Designing a minibinder against an Enterobacterales EAL domain protein

A helical phenylalanine stands out in this site on an EAL domain-containing protein from Enterobacterales, because both a strand and a helix of the 68-residue starting minibinder lean on it. All structures and binding effects described here are computed, and none has been measured.

Target sequence: LYNSQFRFVKLDRFLLWDFMKKSGGEGLMRALLRFFYLNQYKVIIEGVETPEHKKWLDEMPYYALQGKLWKESSIKDLN

Starting binder: SIPTLTLSIEMIDLDDKEKPGKPREVLVYIKAPTKELVKAFKDSEDDVVEVFRKNNYKVIKLEITLKN

Folding the sequences together gives this model.
Amino acid sequence: LYNSQFRFVKLDRFLLWDFMKKSGGEGLMRALLRFFYLNQYKVIIEGVETPEHKKWLDEMPYYALQGKLWKESSIKDLN
Amino acid sequence: SIPTLTLSIEMIDLDDKEKPGKPREVLVYIKAPTKELVKAFKDSEDDVVEVFRKNNYKVIKLEITLKN
């Protein structure tokens, strides 16, 4: 399989939180994620601690999310 | 080989006041975790600047360095 060369990169929580505060931050995040995909990286986004963080990332091409939201009770509360 | 590598991006807004109808001027610092990523960003500098421009940011300086 040719795609076995994919690598992982994490975006730290401050990147997520800063982009959420900035005008145009959604567009910047989408472009960054597209850049990584085109360069054979799968992106893990850190710092997802609230449903608002998760909703802000809806429909964005990340590989996985990490943060307090996926503690036991938080994940169940989102269903 | 490190299984997970962390990227950092810092944007410094040069405008302390909003200027209606004008893009915000920013300094952008990308600290990439590998030389391959540094090169990829440097090879794509025009595209990076264009992404910021489309989101109403004028990039005054784009610095891309290896994360230590």
């Amino acid at each position: 399989l040719y795609n076995s060369q994919f690598r992982f990169v994490k975006l730290d929580r401050f990147l997520l939180w800063d982009f959420m505060k900035k005008s145009g931050g959604e567009g910047l995040m989408r472009a960054l994620l597209r850049f990584f995909y085109l360069n054979q990286y799968k992106v893990i986004i850190e710092g997802v601690e609230t449903p608002e963080h998760k909703k802000w990332l809806d429909e964005m091409p990340y590989y996985a999310l990490q943060g307090k939201l996926w503690k036991e009770s938080s994940i169940k509360d989102l269903n | 080989s490190i299984p997970t590598l962390t990227l950092s991006i810092e944007m410094i807004d040069l405008d302390d006041k909003e200027k209606p109808g004008k893009p915000r001027e920013v300094l952008v610092y990308i600290k990439a975790p590998t030389k391959e990523l540094v090169k990829a960003f440097k090879d794509s500098e025009d595209d990076v600047v264009e992404v910021f421009r489309k989101n109403n940011y004028k990039v005054i300086k784009l610095e891309i360095t290896l994360k230590n």

That residue is target F36, which meets binder L7, L37 and F41. Next to it, the binder's N-terminal segment runs along the target strand carrying K10. Each step mutates the working design, meaning the best binder so far, and mutated positions always belong to the binder.

Step 1. The helix takes three mutations: E to R at position 36, A to L at position 40 and F to K at position 41. E36 grazes target R7 and Y41, A40 grazes target F35 and N39, and F41 rests against target L32, F35 and F36. By the model, this variant is far less likely to bind. It has no reliable pose. A charge facing that hydrophobic patch is a plausible cause, though the mutations are not separated here.

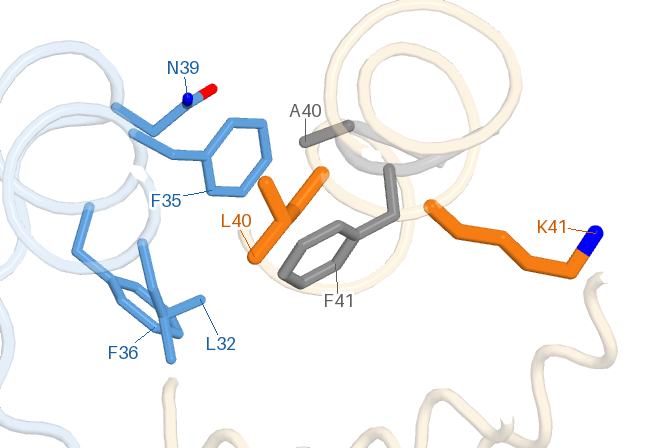
F to K at position 41 and A to L at position 40, overlaid on the earlier pose, with old side chains gray, new ones orange and target L32, F35, F36 and N39 blue. The close-ups each come from a single predicted structure, whose polar contacts are dashed; the discussion ignores those that don't recur across predictions.

Step 2. F to Y at position 52 adds a hydroxyl to a helix side chain lying against target L28. The mutation is expected to reduce affinity sharply. The binder cannot be placed with confidence, so contacts offer no explanation, but the hydroxyl may be hard to accommodate in this particular sequence.

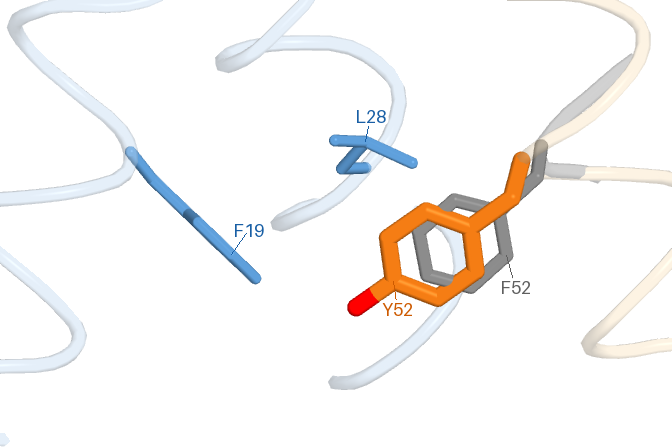
F to Y at position 52, with target F19 and L28.

Step 3. In the N-terminal loop, T to I at position 4 replaces a residue touching target K10. This is predicted to stabilize the complex, and it enters the working design. I4 keeps that contact and also reaches target F8, V9 and I44, so a more hydrophobic side chain seems to suit these strands at this stage.

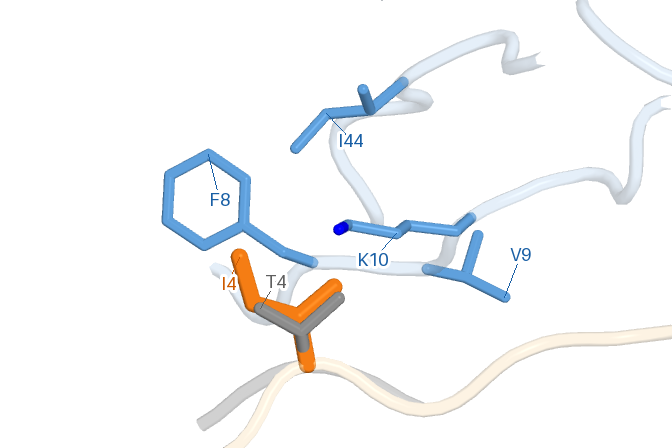
T to I at position 4, beside target F8, V9, K10 and I44.

Step 4. L to F at position 7 enlarges a residue in the binder's first strand. The leucine contacts target L11 and F36, while its backbone hydrogen-bonds to the backbone of target K10 and D12. Binding becomes much less likely in the model, and leucine stays. No dependable pose emerges; perhaps the ring does not fit the interface as it currently sits.

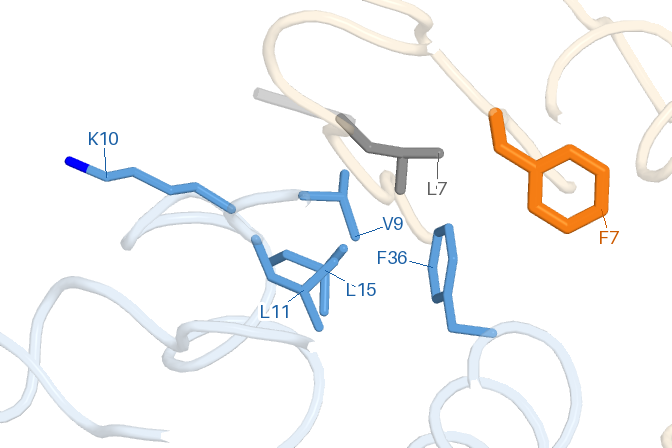
L to F at position 7, overlaid on the earlier pose with target V9, K10, L11, L15 and F36.

Step 5. Next along that strand, S to V at position 8 replaces a serine that hydrogen-bonds to target D12. The prediction is a strongly destabilized complex. There is no trustworthy structure to inspect, but valine has no hydroxyl to offer the aspartate, which probably accounts for the loss.

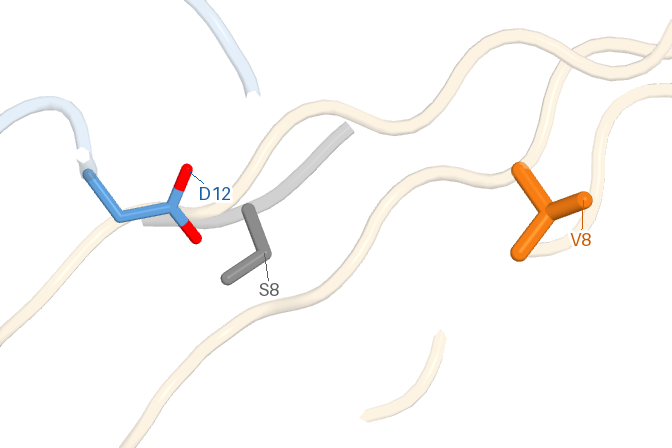
S to V at position 8, overlaid on the earlier pose with target D12.

Step 6. A to L at position 40 now comes alone, at the helix site where alanine only brushes target F35 and N39. It is expected to enhance affinity and is carried forward. Leucine makes proper contact with both, apparently filling space that a methyl group leaves open. This also points suspicion at the other mutations in step 1.

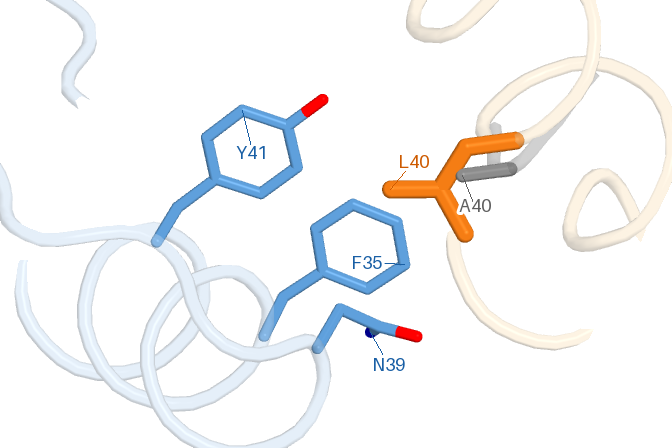
A to L at position 40, with target F35, N39 and Y41.

Step 7. This step combines L to T at position 7, L to M at position 37 and Y to H at position 57. L7 pairs with the target backbone and touches target L11 and F36, while L37 meets target F36 and Y41. Y57, on the third strand, lies against target S23 and L28 and hydrogen-bonds to the S23 backbone. The model finds the variant far less likely to bind and gives it no clear placement. Disturbing several hydrophobic contacts at once may be too much, but no single mutation can be blamed.

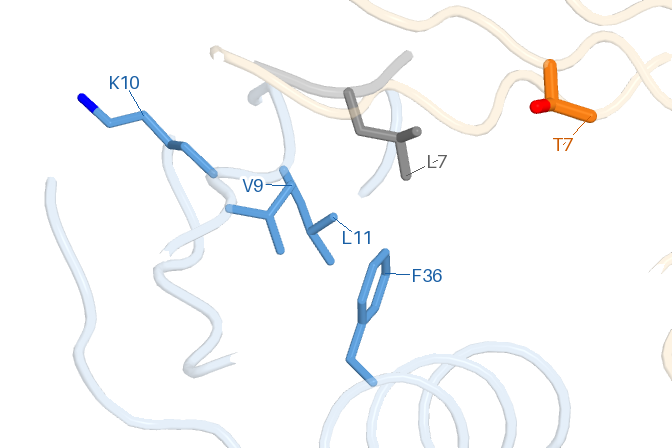
L to T at position 7, overlaid on the earlier pose with target V9, K10, L11 and F36.

Step 8. L to F at position 7 returns, with the leucine still against target L11 and F36. The mutation is predicted to stabilize the complex and joins the working design. F7 retains those contacts and the backbone bonds to target K10 and D12, and adds target V9, L15 and L32. Meanwhile binder I4 leaves target I44, and binder L5 loses its backbone bond to target K10. The only sequence difference from step 4 is binder L40, which may seat the binder in a way that accommodates the ring.

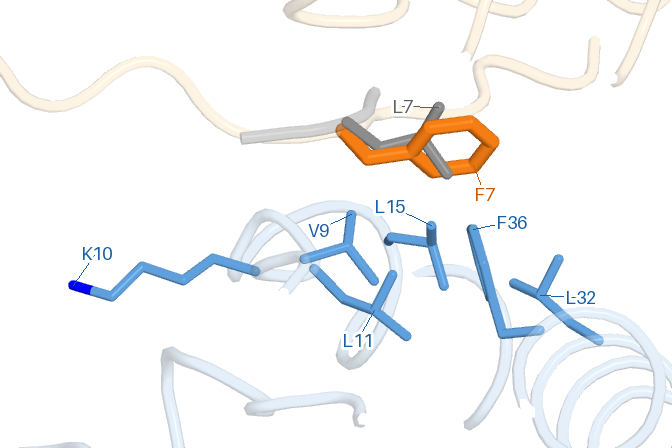
L to F at position 7, among target V9, K10, L11, L15, L32 and F36.

Step 9. F to Y at position 52 is tried on this updated design, where the phenylalanine still contacts target L28. A large reduction in affinity is expected, and the mutation is dropped. The binder adopts a different pose, with Y52 only skimming target L15 and F19. The hydroxyl seems to disfavor the previous arrangement in this background.

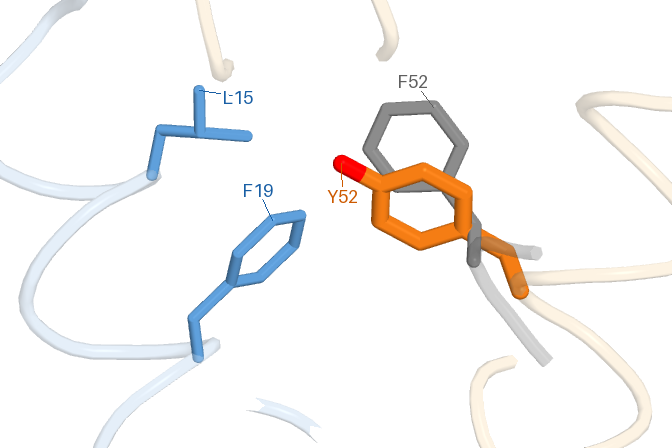
F to Y at position 52, with the old binder overlaid on the new pose near target L15 and F19.

Step 10. F to L at position 7 comes with V to I at position 38 and S to V at position 44. F7 sits among target V9, L11, L15, L32 and F36; on the helix, V38 has no consistent partner and S44 touches target F35. Together they are predicted to destabilize the complex severely, and its geometry is left uncertain. Losing the ring may contribute, but leucine serves in earlier designs, so the helix mutations are also suspects.

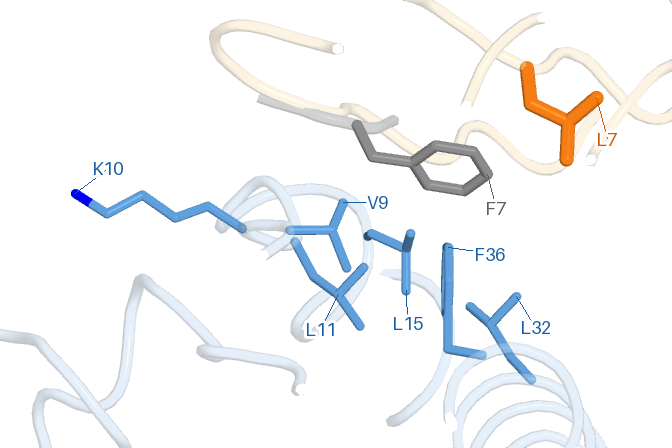
F to L at position 7, overlaid on the earlier pose with target V9, K10, L11, L15, L32 and F36.

Step 11. The mutations are F to S at position 52, Y to R at position 57 and K to E at position 67. Both aromatics contact target L28, Y57 also engages target S23, and K67, in a loop, forms a salt bridge with target D12. Binding is much less likely by the model, which finds no convincing pose. The set plausibly strips hydrophobic cover from target L28 while turning attraction to target D12 into repulsion.

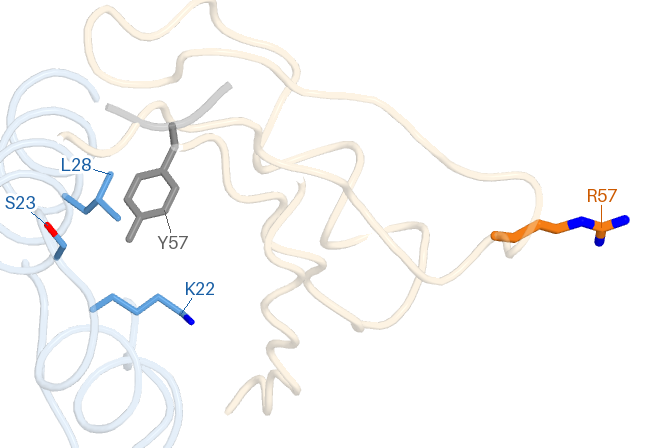
Y to R at position 57, overlaid on the earlier pose with target K22, S23 and L28.

Step 12. F to H at position 52 puts a smaller, more polar ring where phenylalanine meets target L28. Affinity is expected to fall steeply. No reliable contacts can be read, but histidine is presumably a poorer partner for a leucine side chain.

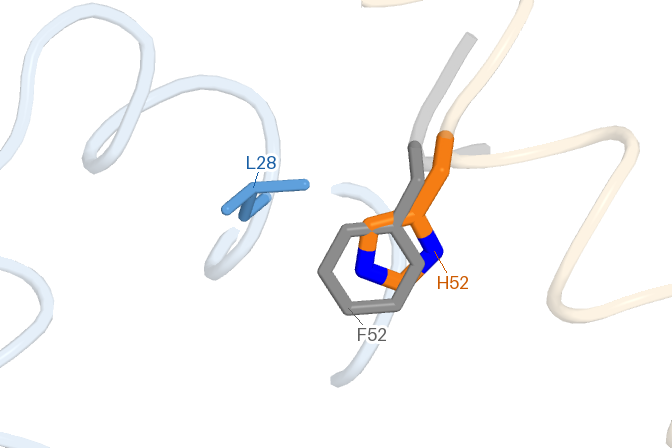
F to H at position 52, overlaid on the earlier pose with target L28.

Step 13. L to K at position 37 changes the helix residue tucked against target F36 and Y41. The modelled complex is greatly destabilized, with no settled pose. Lysine can pair with aromatic rings, but here it likely loses leucine's branched fit and pays to shield its charge from water.

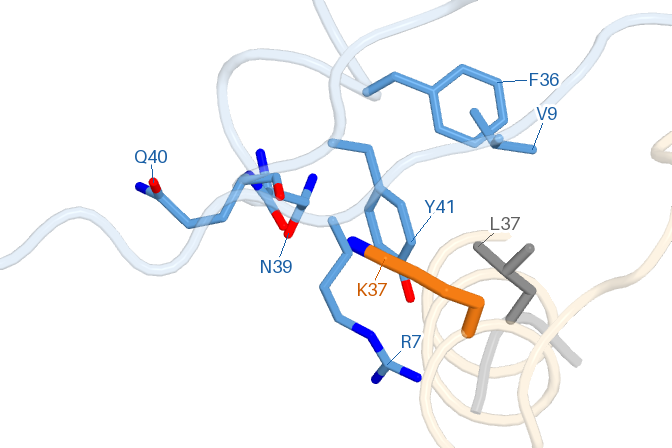
L to K at position 37, overlaid on the earlier pose with target R7, V9, F36, N39, Q40 and Y41.

Step 14. I to V at position 9 is combined with F to N at position 41 and V to I at position 51. I9 touches target L15, F19 and L32, F41 covers target L32, F35 and F36, and V51 faces target A31. The variant is far less likely to bind, by the model, and its placement is unresolved. Trading the ring for a polar amide is the most drastic change, though the subtler size changes could matter too.

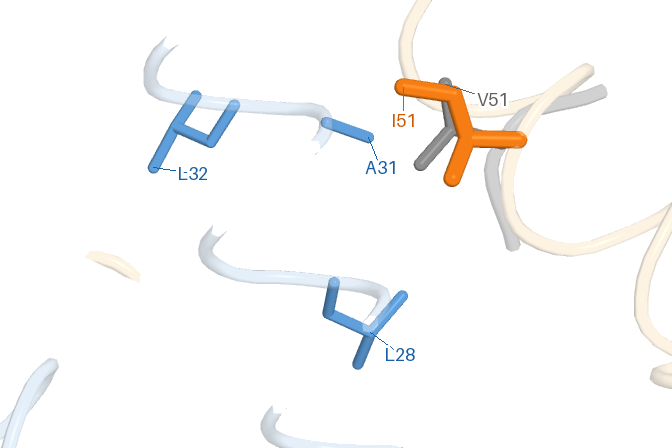
V to I at position 51, overlaid on the earlier pose with target L28, A31 and L32.

Step 15. D to E at position 47 lengthens an acidic helix residue that has no persistent target contact. Predicted affinity is essentially unchanged, so aspartate stays. Glutamate does reach target F35, but a flexible, charged side chain resting on that ring apparently adds little.

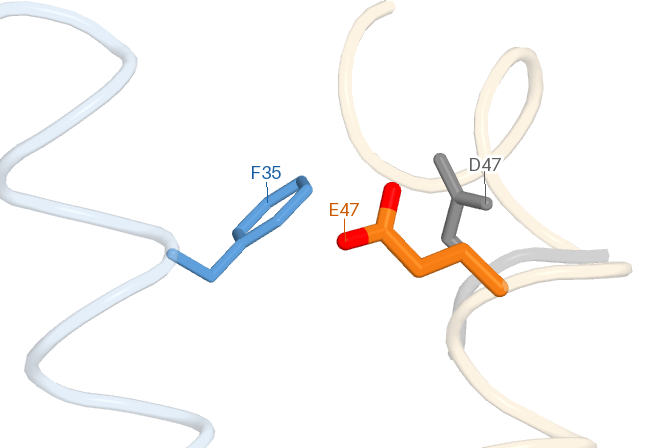
D to E at position 47, with target F35.

Step 16. F to L at position 41 swaps the ring against target L32, F35 and F36 for an aliphatic side chain. This is expected to reduce affinity greatly, and no credible pose remains. Hydrophobicity alone seems insufficient here. A need for the ring's size and flat face would also fit the lysine and asparagine variants.

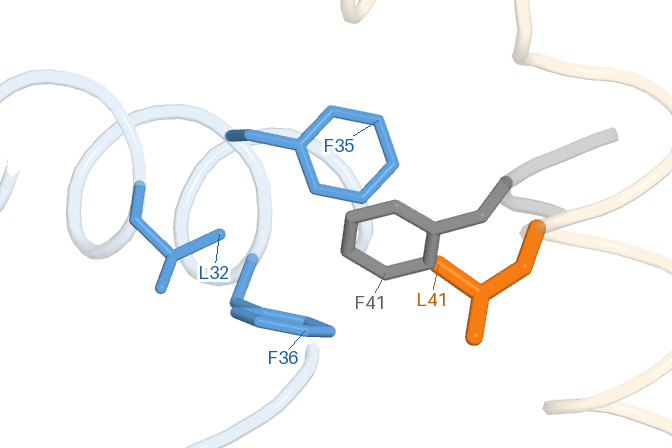
F to L at position 41, overlaid on the earlier pose with target L32, F35 and F36.

Step 17. I to W at position 4 puts a bulky aromatic in the loop, where isoleucine now touches target K10. By the model, the variant is about as likely to bind, and isoleucine is retained. Tryptophan finds no lasting partner, which suggests that the design by now depends little on this side chain.

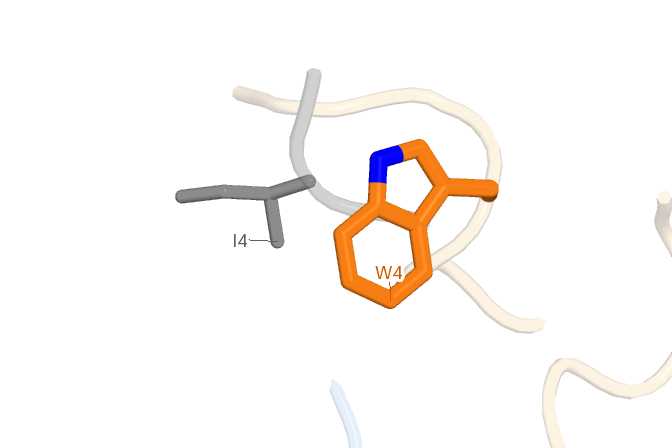
I to W at position 4, with the old binder overlaid on the new pose.

Step 18. L to I at position 40 moves the branch point of the side chain facing target F35 and N39. Predicted stability holds about level, and the working design keeps leucine. Isoleucine makes the same contacts, and binder L5 regains its backbone bond to target K10. Either isomer seems able to fill this space.

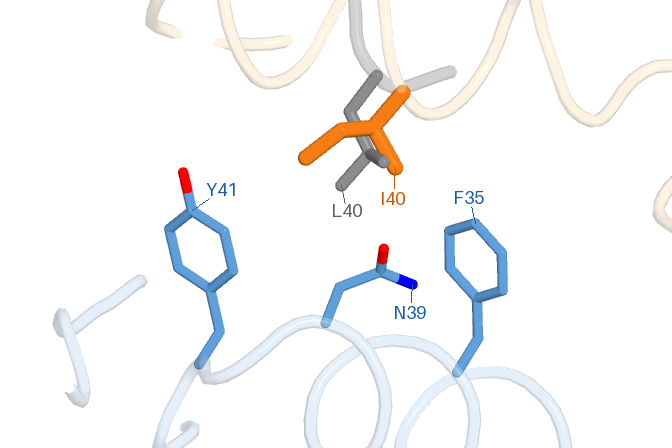
L to I at position 40, with target F35, N39 and Y41.

Step 19. L to G at position 5 and R to T at position 24 accompany F to Y at position 52. Neither L5 in the loop nor R24 on the second strand holds a regular target contact, while F52 rests on target L28. The combination is expected to enhance affinity and becomes the working design. Y52 stays on target L28, and G5 makes a backbone bond to target K10. Binder S1 and P3 gain contact with target F8, P3 also meets target K10, and binder F7 loses target V9. Glycine's flexibility may let the N-terminus settle along the target strand, but no mutation can take the credit alone. The contacts do not explain why tyrosine is now tolerated.

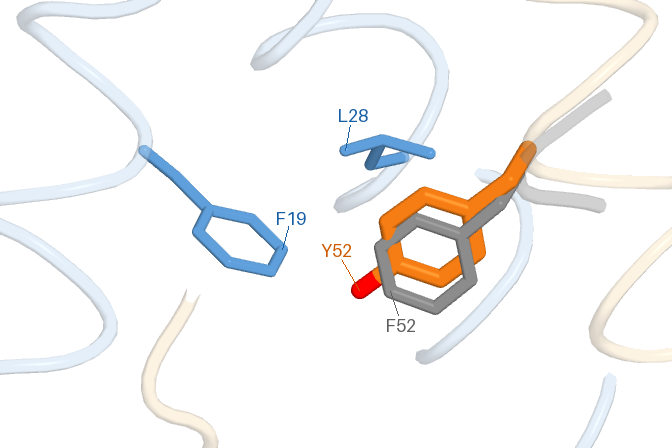
F to Y at position 52, beside target F19 and L28.

The best design overall is the one from step 19. It carries T to I at position 4, L to G at position 5, L to F at position 7, R to T at position 24, A to L at position 40 and F to Y at position 52. By the model it is far more likely to bind than the starting binder, and its interface is predicted with confidence.

Final binder: SIPIGTFSIEMIDLDDKEKPGKPTEVLVYIKAPTKELVKLFKDSEDDVVEVYRKNNYKVIKLEITLKN

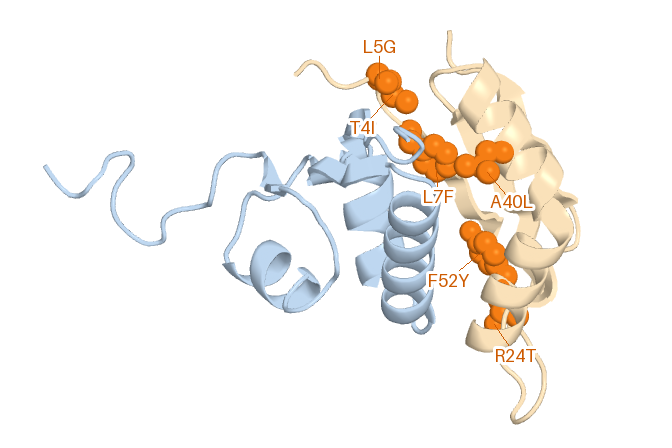
The whole final complex, with the target pale blue, the binder pale orange and side chains that differ from the start as orange spheres.

The predictions favor a binder that pairs its backbone with the target's strand and covers the neighboring helical surface with hydrophobic side chains. In the final model, binder I4, G5 and F7 supply backbone bonds to target F8, K10 and D12. A hydrogen-bonding serine is preferred over valine at position 8, facing target D12. Salt bridges also join binder K67 to target D12 and binder D13 to target K22, though neither is tested alone.

Around target F36, the model favors phenylalanine at position 41, leucine at position 37, and leucine or isoleucine at position 40. Position 7 does better with phenylalanine once binder L40 is present. Farther along, binder I9 and M11 cover target F19, and aromatic rings at positions 52 and 57 lie against target L28. Positions 4 and 47 appear more forgiving in the later designs.

The predictions argue against a smaller side chain at position 41, lysine at position 37, and small polar residues at position 52. Tyrosine at position 52 is favored only in the company of the mutations at positions 5 and 24. As with phenylalanine at position 7, its predicted effect depends on the rest of the binder, so a rejected mutation can be worth revisiting after the design changes.